# Reshaping a nanobody against a bacterial PilZ domain-containing protein

The target, a bacterial PilZ domain-containing protein: MDKKRIAKRITAGYKAEITYEGITYHGVVENLSETGASITLVIQEKERDFIPGKALKLKFEIQPGETLDLNCTIKWSTKLPPHGLINGIGVVIIDPPWKESSNFL

The starting nanobody: QVQLVESGGGLVQAGGSLRLSCAASGYTSSIVVMGWFRQAPGKEREGVAAMQLVLETALYADSVKGRFTISRDKGKNTVYLQMDSLKPEDTATYYCAAVTALESGGFENHWGQGTQVTVSS

Predicted structure:
Amino acid sequence: MDKKRIAKRITAGYKAEITYEGITYHGVVENLSETGASITLVIQEKERDFIPGKALKLKFEIQPGETLDLNCTIKWSTKLPPHGLINGIGVVIIDPPWKESSNFL
Amino acid sequence: QVQLVESGGGLVQAGGSLRLSCAASGYTSSIVVMGWFRQAPGKEREGVAAMQLVLETALYADSVKGRFTISRDKGKNTVYLQMDSLKPEDTATYYCAAVTALESGGFENHWGQGTQVTVSS
Repeated sequence: MDKKRIAKRITAGYKAEITYEGITYHGVVENLSETGASITLVIQEKERDFIPGKALKLKFEIQPGETLDLNCTIKWSTKLPPHGLINGIGVVIIDPPWKESSNFL
Repeated sequence: QVQLVESGGGLVQAGGSLRLSCAASGYTSSIVVMGWFRQAPGKEREGVAAMQLVLETALYADSVKGRFTISRDKGKNTVYLQMDSLKPEDTATYYCAAVTALESGGFENHWGQGTQVTVSS
């Protein structure tokens, strides 16, 4: 049971667009592995729930001129203090496969 | 291990202004959100303002929009809350809050000891 996910790597600070149920939000990829990510996501108007199991698209520039556009499934979400208008979201990356090696050059 | 120290609270007349500061120290590179909440005696805690530090996007509670401004000092882990047009109902203890991103993929919440703001009529 030690094969949960590929070794985690902290990669802070990728500005991202997150699309969930037809709405695009601004957020940040706070860490990233080949199989998953954690994200902070800004909600501009009302609190919204991000439901585990639902699809989420994650788009960000991993290096200049190179954009990843990933289809993900929400694994968990939490509303972050102080007022819950920023959400923390953990996702599983479904496709396309990607690697953090120099192949992104 | 993040420590948060608030300052800038005090007594002010209605219509006046105060500026709160929150300095973060310790493992600050993992901080992803900073902000403020407040609590008055006998009332529930209320989130006031937050900033996602990479986007620098500021978000406010409806009760303070147009009167309060959150900002940060780039190069330092300090956020400010400029409070203008203060009302007696803004009287509360104000707490700085921070959220850190964990290597496990989760998030962890931190807050300071608070600073008192009292707005007299």

The site combines target strands, carrying V28, E30, T40 and W76, with loops, notably L80 to I86. The binder's CDR2 lies across target V28, V42 and I86, while its CDR3 reaches target N31, W76 and L80. Numbering is sequential along each chain, not by an antibody scheme.

Structures and outcomes alike are computed predictions, not assay measurements. Each step modifies the best design so far and is judged against it.

## Step 1: L59V/G105Y

Problem: Binder L59 touches target V42, H83, L85 and I86; binder G105 grazes target S38 and W76. Briefly, what does L59V/G105Y do to binding?

Solution: It improves predicted binding, and both replacements are kept. V59 gives up target V42, while Y105 lies against target R9, N31 and G36 to S38 and hydrogen-bonds to S33. The added surface may help, though neither replacement is tested alone.

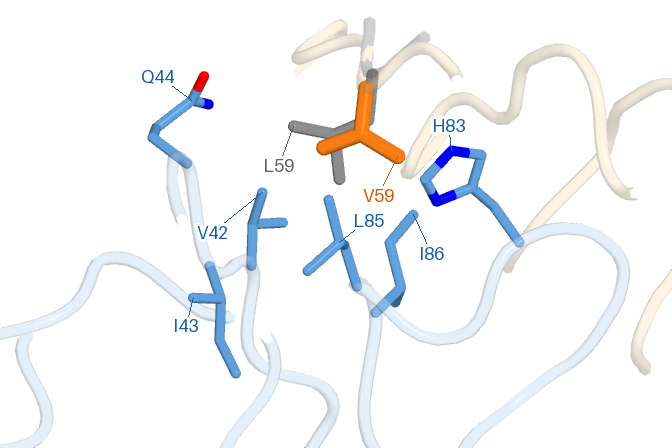
L59V, old side chain gray and new orange, with target residues including V42, H83 and I86 in blue. In every panel, a dashed line is a polar contact in that particular model; a bond that most other predictions lack is treated as absent in the text.

## Step 2: V33P/E103W/Y105N/F107W

Problem: Binder V33 meets target I86, binder E103 and Y105 meet target R9, and binder F107 spans target E30, T40, W76 and L80. Is this variant an upgrade or a downgrade?

Solution: A predicted downgrade, so it is dropped. The binder shifts, N105 makes only faint contact, and W107 leaves target E30 and T40 for T78 and P81. Tryptophan may be too bulky for phenylalanine's place.

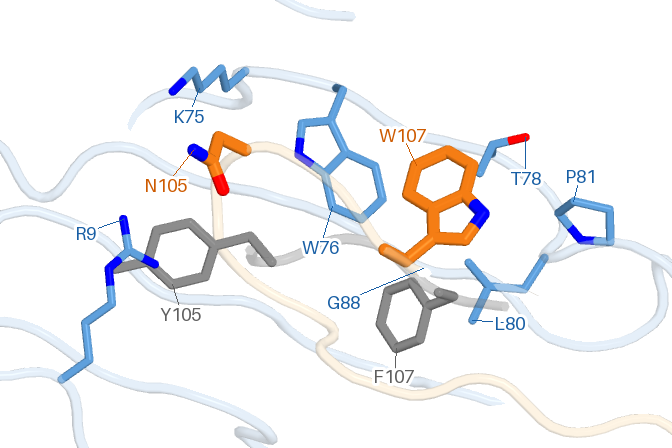
F107W and Y105N with target R9, W76, T78 and L80.

## Step 3: Q52M/L55H/A58T/S104Q

Problem: Binder Q52 hydrogen-bonds to target E30 and T40, and binder L55 covers target K15 and H26 to V28. A58 and S104 make little or no contact. Would these replacements leave the complex more or less stable?

Solution: Less stable, as modelled. M52 packs broadly but loses both hydrogen bonds, and H55 trades target H26 to V28 for a bond to the G13 backbone. Either loss could matter.

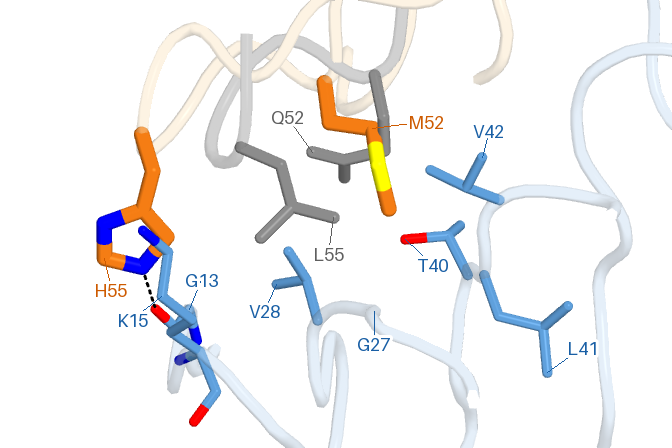
Q52M and L55H with target G13, K15, V28 and T40.

## Step 4: Q52H/V54I/T57A/Y105G

Problem: Binder Q52 and V54 share target V28, binder T57 brushes target V42, and binder Y105 covers target R9 and N31. What happens to binding?

Solution: Predicted binding is impaired. H52 still bonds to target E30 and T40, I54 keeps valine's partners, and A57 meets target V42, while G105 retains only light contact. The contacts single out no one cause.

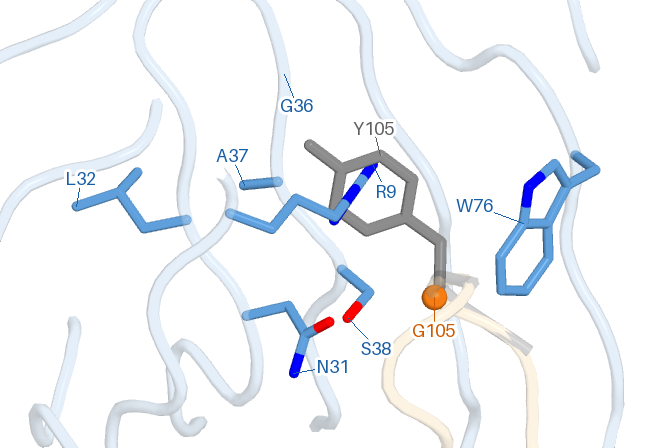
Y105G with target R9, N31 and S38.

## Step 5: G35N/S104G/Y105F/F107L

Problem: Binder G35 skims target P82, and binder S104 has no lasting partner. Y105 bonds to target S33, and F107 spans target E30 through to L80. Upgrade or downgrade?

Solution: A large predicted downgrade. N35 and G104 make little contact, F105 only brushes target W76, and L107 keeps W76 alone. Losing so much CDR3 packing is the likely cost.

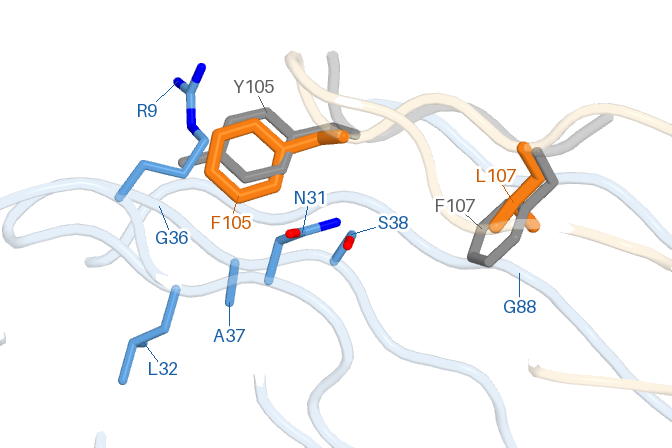
Y105F and F107L with target R9, N31, S38 and G88.

## Step 6: Q52Y/A58S/A101L/S104E

Problem: Binder Q52 and A101 both meet target E30, while A58 and S104 are scarcely engaged. Would the complex become more or less stable?

Solution: Much less stable, by prediction. Y52 packs without glutamine's hydrogen bonds, L101 meets target N31, and the binder shifts, lifting its V54 off target K15 and V28. Tyrosine may crowd this polar spot.

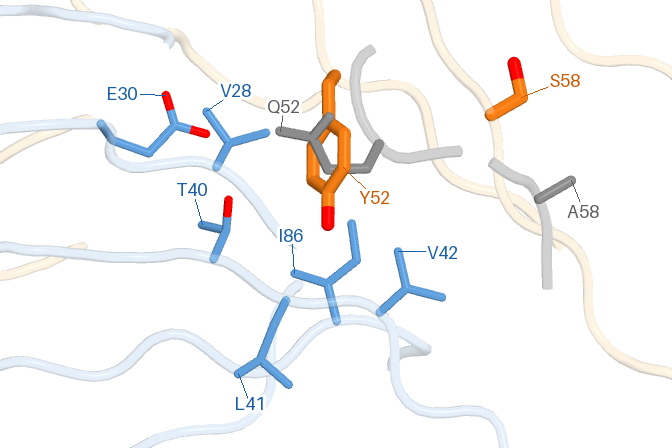
Q52Y and A58S with target V28, E30 and T40.

## Step 7: A50Q/V54T/V59P/Y105G

Problem: Binder A50 touches target P82, V54 touches target K15 and V28, V59 touches target H83, L85 and I86, and Y105 covers target R9 and N31. Briefly, what is the effect on binding?

Solution: Predicted binding improves, and all four replacements enter the best design so far. Q50 hydrogen-bonds to the backbone of target L80 and L85, and P59 rests on target V42, Q44, L85 and I86. T54 keeps valine's partners, and the G105 backbone bonds to target S38. Glutamine's amide may brace the target loop at two points, though the credit cannot be divided. The tyrosine is dispensable in this combination.

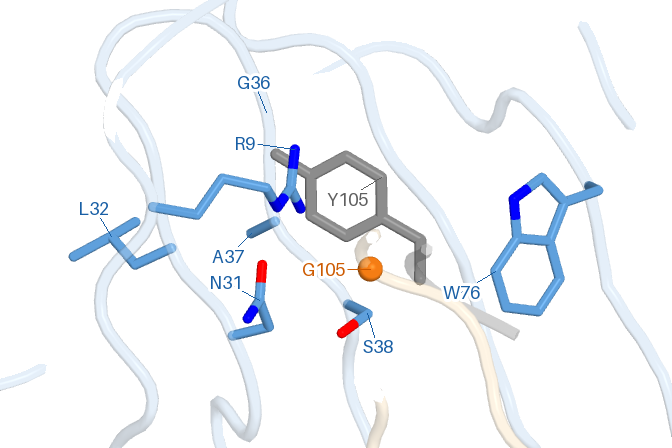
Y105G with target R9, N31, S38 and W76.

## Step 8: Q52H/P59L

Problem: Binder Q52 bonds to target E30 and T40; binder P59 rests on target V42, Q44, L85 and I86. Is Q52H/P59L an upgrade or a downgrade?

Solution: A downgrade in predicted binding, and it is discarded. H52 keeps both bonds, but L59 loses target Q44, and binder F37 slides from target P81, H83 and G84 to P82. The target loop may be seated less well.

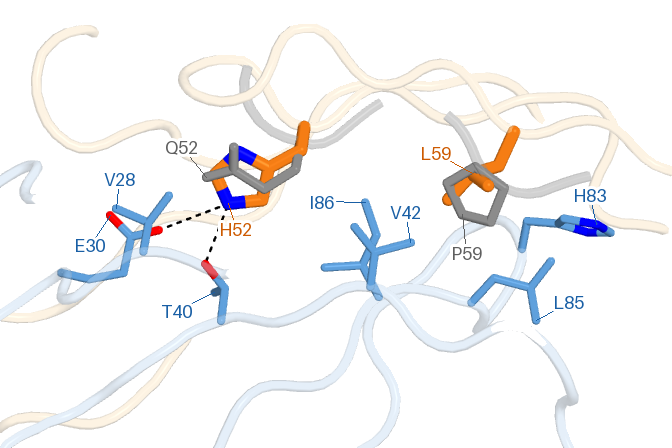
Q52H and P59L with target E30, T40, V42 and I86.

## Step 9: V32T/M51Y/V99A/F107R

Problem: Binder V32 touches target E30, M51 grazes target I86, V99 meets target L80 and P81, and F107 spans target E30, S38, T40, W76 and L80. Would the complex be more or less stable?

Solution: Far less stable, as computed. T32 hydrogen-bonds to target E30 and R107 forms a salt bridge with it, but R107 leaves target W76, and A99 and Y51 lack lasting contacts. Polar gains apparently fail to repay the lost hydrophobic packing.

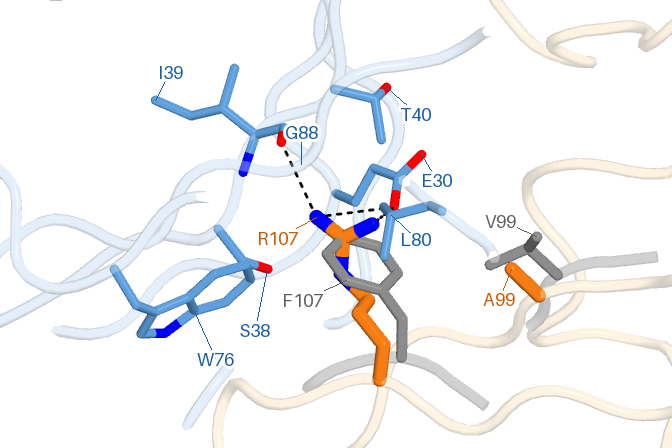
F107R and V99A with target E30, W76 and L80.

## Step 10: Q50A/Q52H

Problem: Binder Q50 bonds to the backbone of target L80 and L85, and Q52 to target E30 and T40. What does replacing both do to binding?

Solution: It impairs predicted binding. H52 preserves its bonds, while A50 merely leans on target P82, L85 and I86. A methyl group cannot hydrogen-bond to the loop, which plausibly contributes.

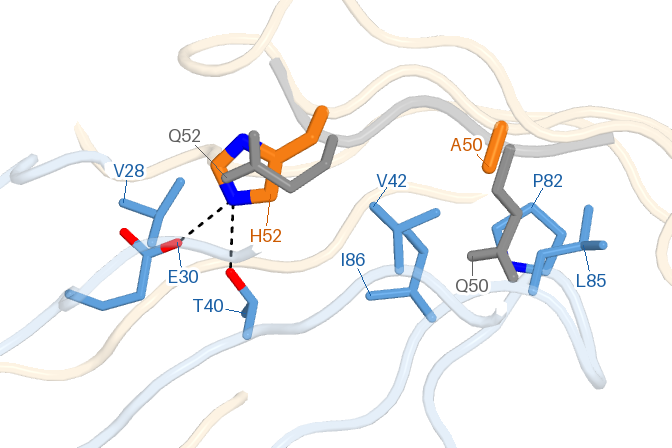
Q52H and Q50A with target E30, T40, P82 and L85.

## Step 11: L102Q/S104Q

Problem: Binder L102 bonds through its backbone to target N31, and S104 brushes target R9. Upgrade or downgrade?

Solution: Neither; it is a predicted sideways move and is not kept. Q102 retains its bond, and Q104 adds a backbone bond to target R9. These positions engage through the main chain, so their side chains may matter little.

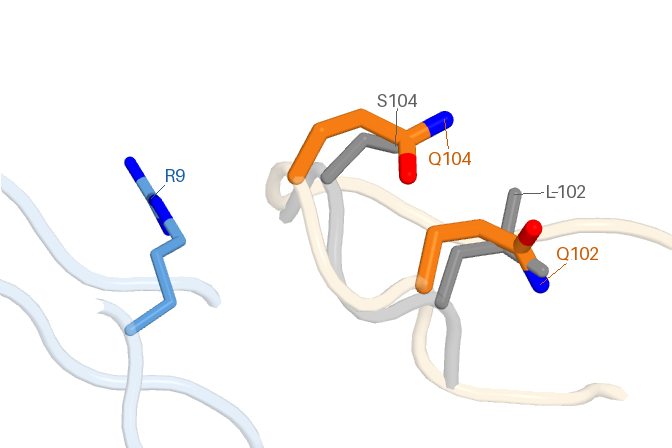
L102Q and S104Q with target R9.

## Step 12: P59N/G105N

Problem: Binder P59 lies against target V42, Q44, L85 and I86; the G105 backbone bonds to target S38. Would two asparagines make the complex more or less stable?

Solution: Less stable, in the prediction. N105 hydrogen-bonds to target R9, but N59 holds only target L85. A polar amide probably suits that largely hydrophobic patch poorly.

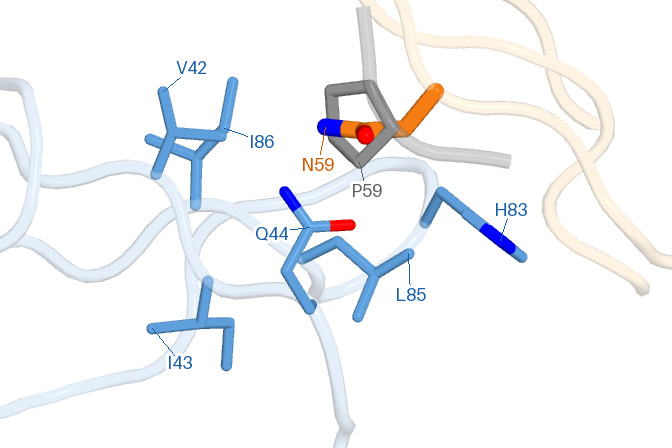
P59N with target V42, Q44, L85 and I86.

## Step 13: A58I/A97Y/G106Y/N109F

Problem: The binder's A58 backbone bonds to target Q44, A97 and N109 lie by target P81, and G106 skims target W76. How does binding respond?

Solution: Predicted binding falls sharply. Y97 and F109 meet target P81 and Y106 meets target W76, yet I58 disengages and binder F37 slips to target P82. The added bulk may displace the loop.

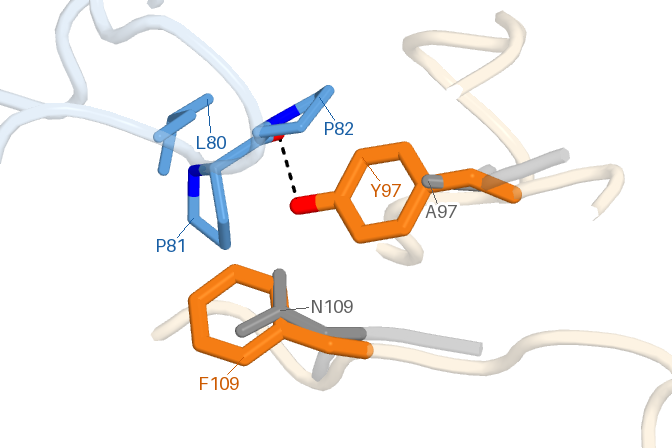
N109F and A97Y with target L80, P81 and P82.

## Step 14: Q50L/T54N

Problem: Binder Q50 bonds to the target loop's backbone, and T54 touches target K15 and V28. Is Q50L/T54N an upgrade or a downgrade?

Solution: A large downgrade, as modelled. L50 packs against the loop without bonding, and binder E44 and G47 lose their bonds to target H83. N54 gains a bond to target E30 as binder Q52 loses one. Disruption of either polar network could be responsible.

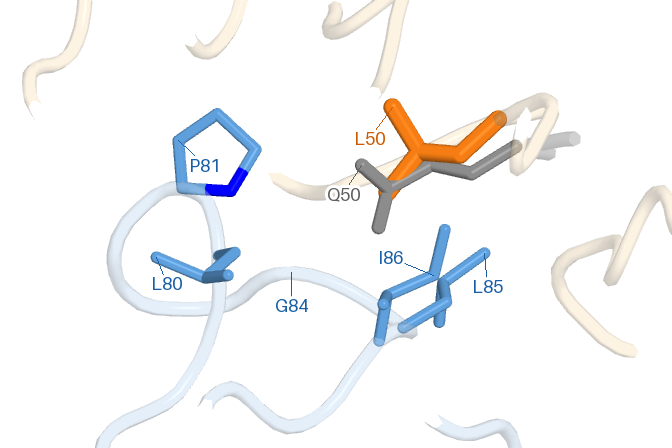
Q50L with target P81, G84, L85 and I86.

## Step 15: V32S/Q50A/Q52H/P59L

Problem: Binder V32 and Q52 meet target E30, while Q50 and P59 share target L85 and I86. Would the complex be more or less stable?

Solution: It is expected to be much less stable. S32 hardly reaches target E30, although H52 still bonds there. A50 and L59 touch target H83, but glutamine's loop bonds are gone. Losses at strand and loop may add up.

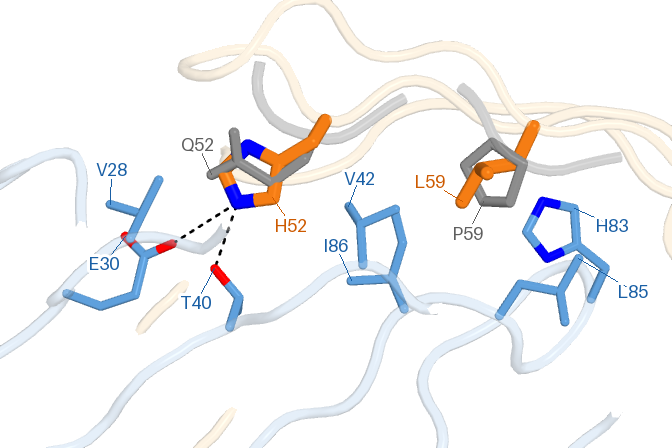
P59L and Q52H with target E30, T40, H83 and L85.

## Step 16: V32S/Q52H/T54I/P59L

Problem: Binder V32 and Q52 contact target E30, T54 contacts target K15 and V28, and P59 sits by target V42 and Q44. Briefly, what happens to binding?

Solution: Predicted binding is greatly impaired. H52 and L59 behave as in step 8, I54 keeps threonine's partners, and S32 nearly loses target E30. The steeper fall than in step 8 implicates V32S or T54I, with the contacts pointing to serine.

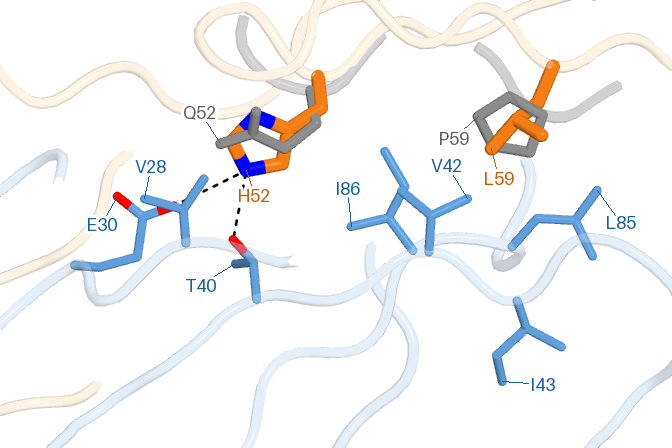
Q52H and P59L with target V28, E30, V42 and L85.

## Step 17: L55F/P59L/V99I/F107L

Problem: Binder L55 covers target H26 to V28, P59 reaches target I86, and V99 and F107 share target L80. Upgrade or downgrade?

Solution: A large predicted downgrade. I99 keeps valine's contacts, but F55 loses target H26 and G27, L59 loses target I86, and L107 loses target T40. Binder Q52 also drops its bond to target E30. All four remain nonpolar, suggesting that shape matters too.

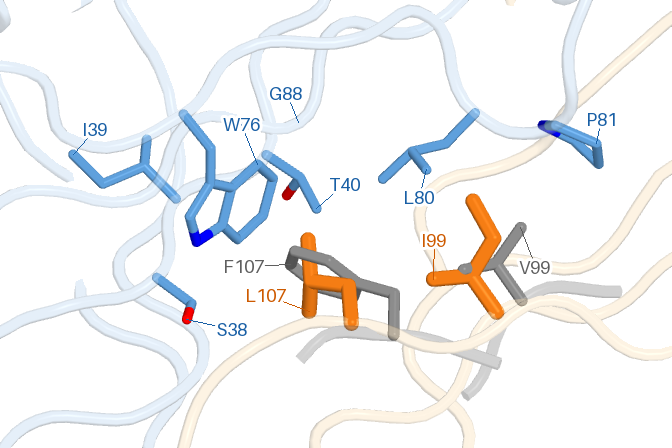
F107L and V99I with target T40, W76, L80 and P81.

## Step 18: Q50F/T54Y

Problem: Binder Q50 bonds to target L80 and L85, and T54 rests on target K15 and V28. Would two aromatic rings make the complex more or less stable?

Solution: Less stable, as computed. Y54 keeps the same partners and F50 lies along the loop, but glutamine's bonds vanish, as do those from binder E44 and G47 to target H83. Packing again seems a poor substitute for hydrogen bonds here.

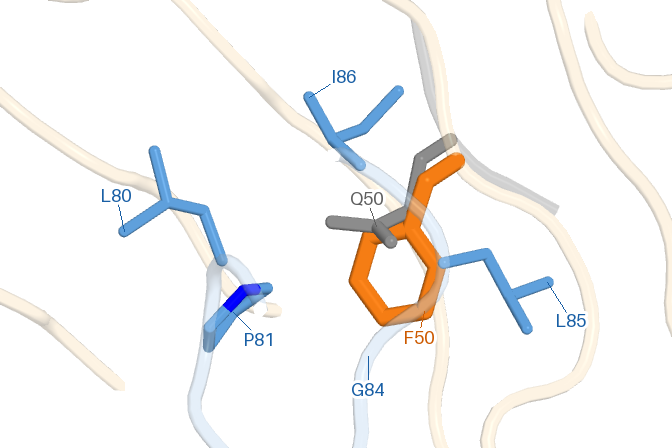
Q50F with target P81, G84, L85 and I86.

## What this target wants

The best design comes from step 7 and is predicted to bind far better than the start. Its net replacements are A50Q/V54T/L59P, with position 105 back at glycine.

Its sequence: QVQLVESGGGLVQAGGSLRLSCAASGYTSSIVVMGWFRQAPGKEREGVAQMQLTLETAPYADSVKGRFTISRDKGKNTVYLQMDSLKPEDTATYYCAAVTALESGGFENHWGQGTQVTVSS

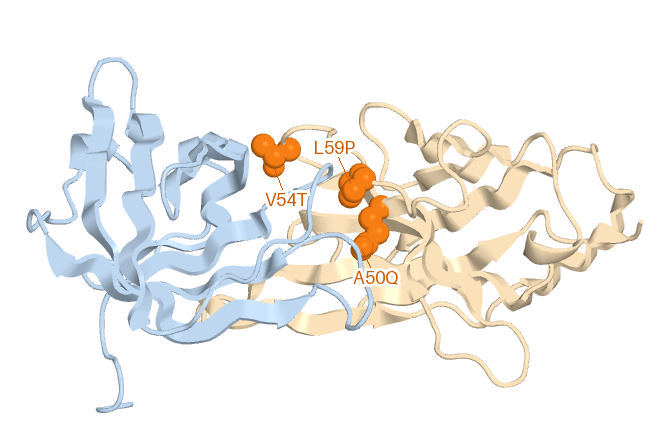
The final complex, target pale blue and binder pale orange, with side chains that differ from the start as orange spheres.

The predictions favor two binder glutamines: Q50 to bond to the backbone of target L80 and L85, and Q52 to bond to target E30 and T40. Every variant replacing Q52 fares worse, even when histidine preserves those bonds.

Around them, the predictions favor closely fitted nonpolar side chains on the binder: V32 at target E30, L55 along target H26 to V28, P59 at target V42, L85 and I86, V99 at target L80 and P81, and F107 across target T40, W76 and L80. The binder's framework also takes part, holding target H83 with F37, E44 and G47. Binder positions 102 and 104 tolerate glutamine.

The predictions disfavor trading Q50 for a nonpolar residue, shrinking V32 to serine, replacing F107, or crowding target P81 with new aromatic rings. Because replacements always come in groups, each of these preferences remains an inference.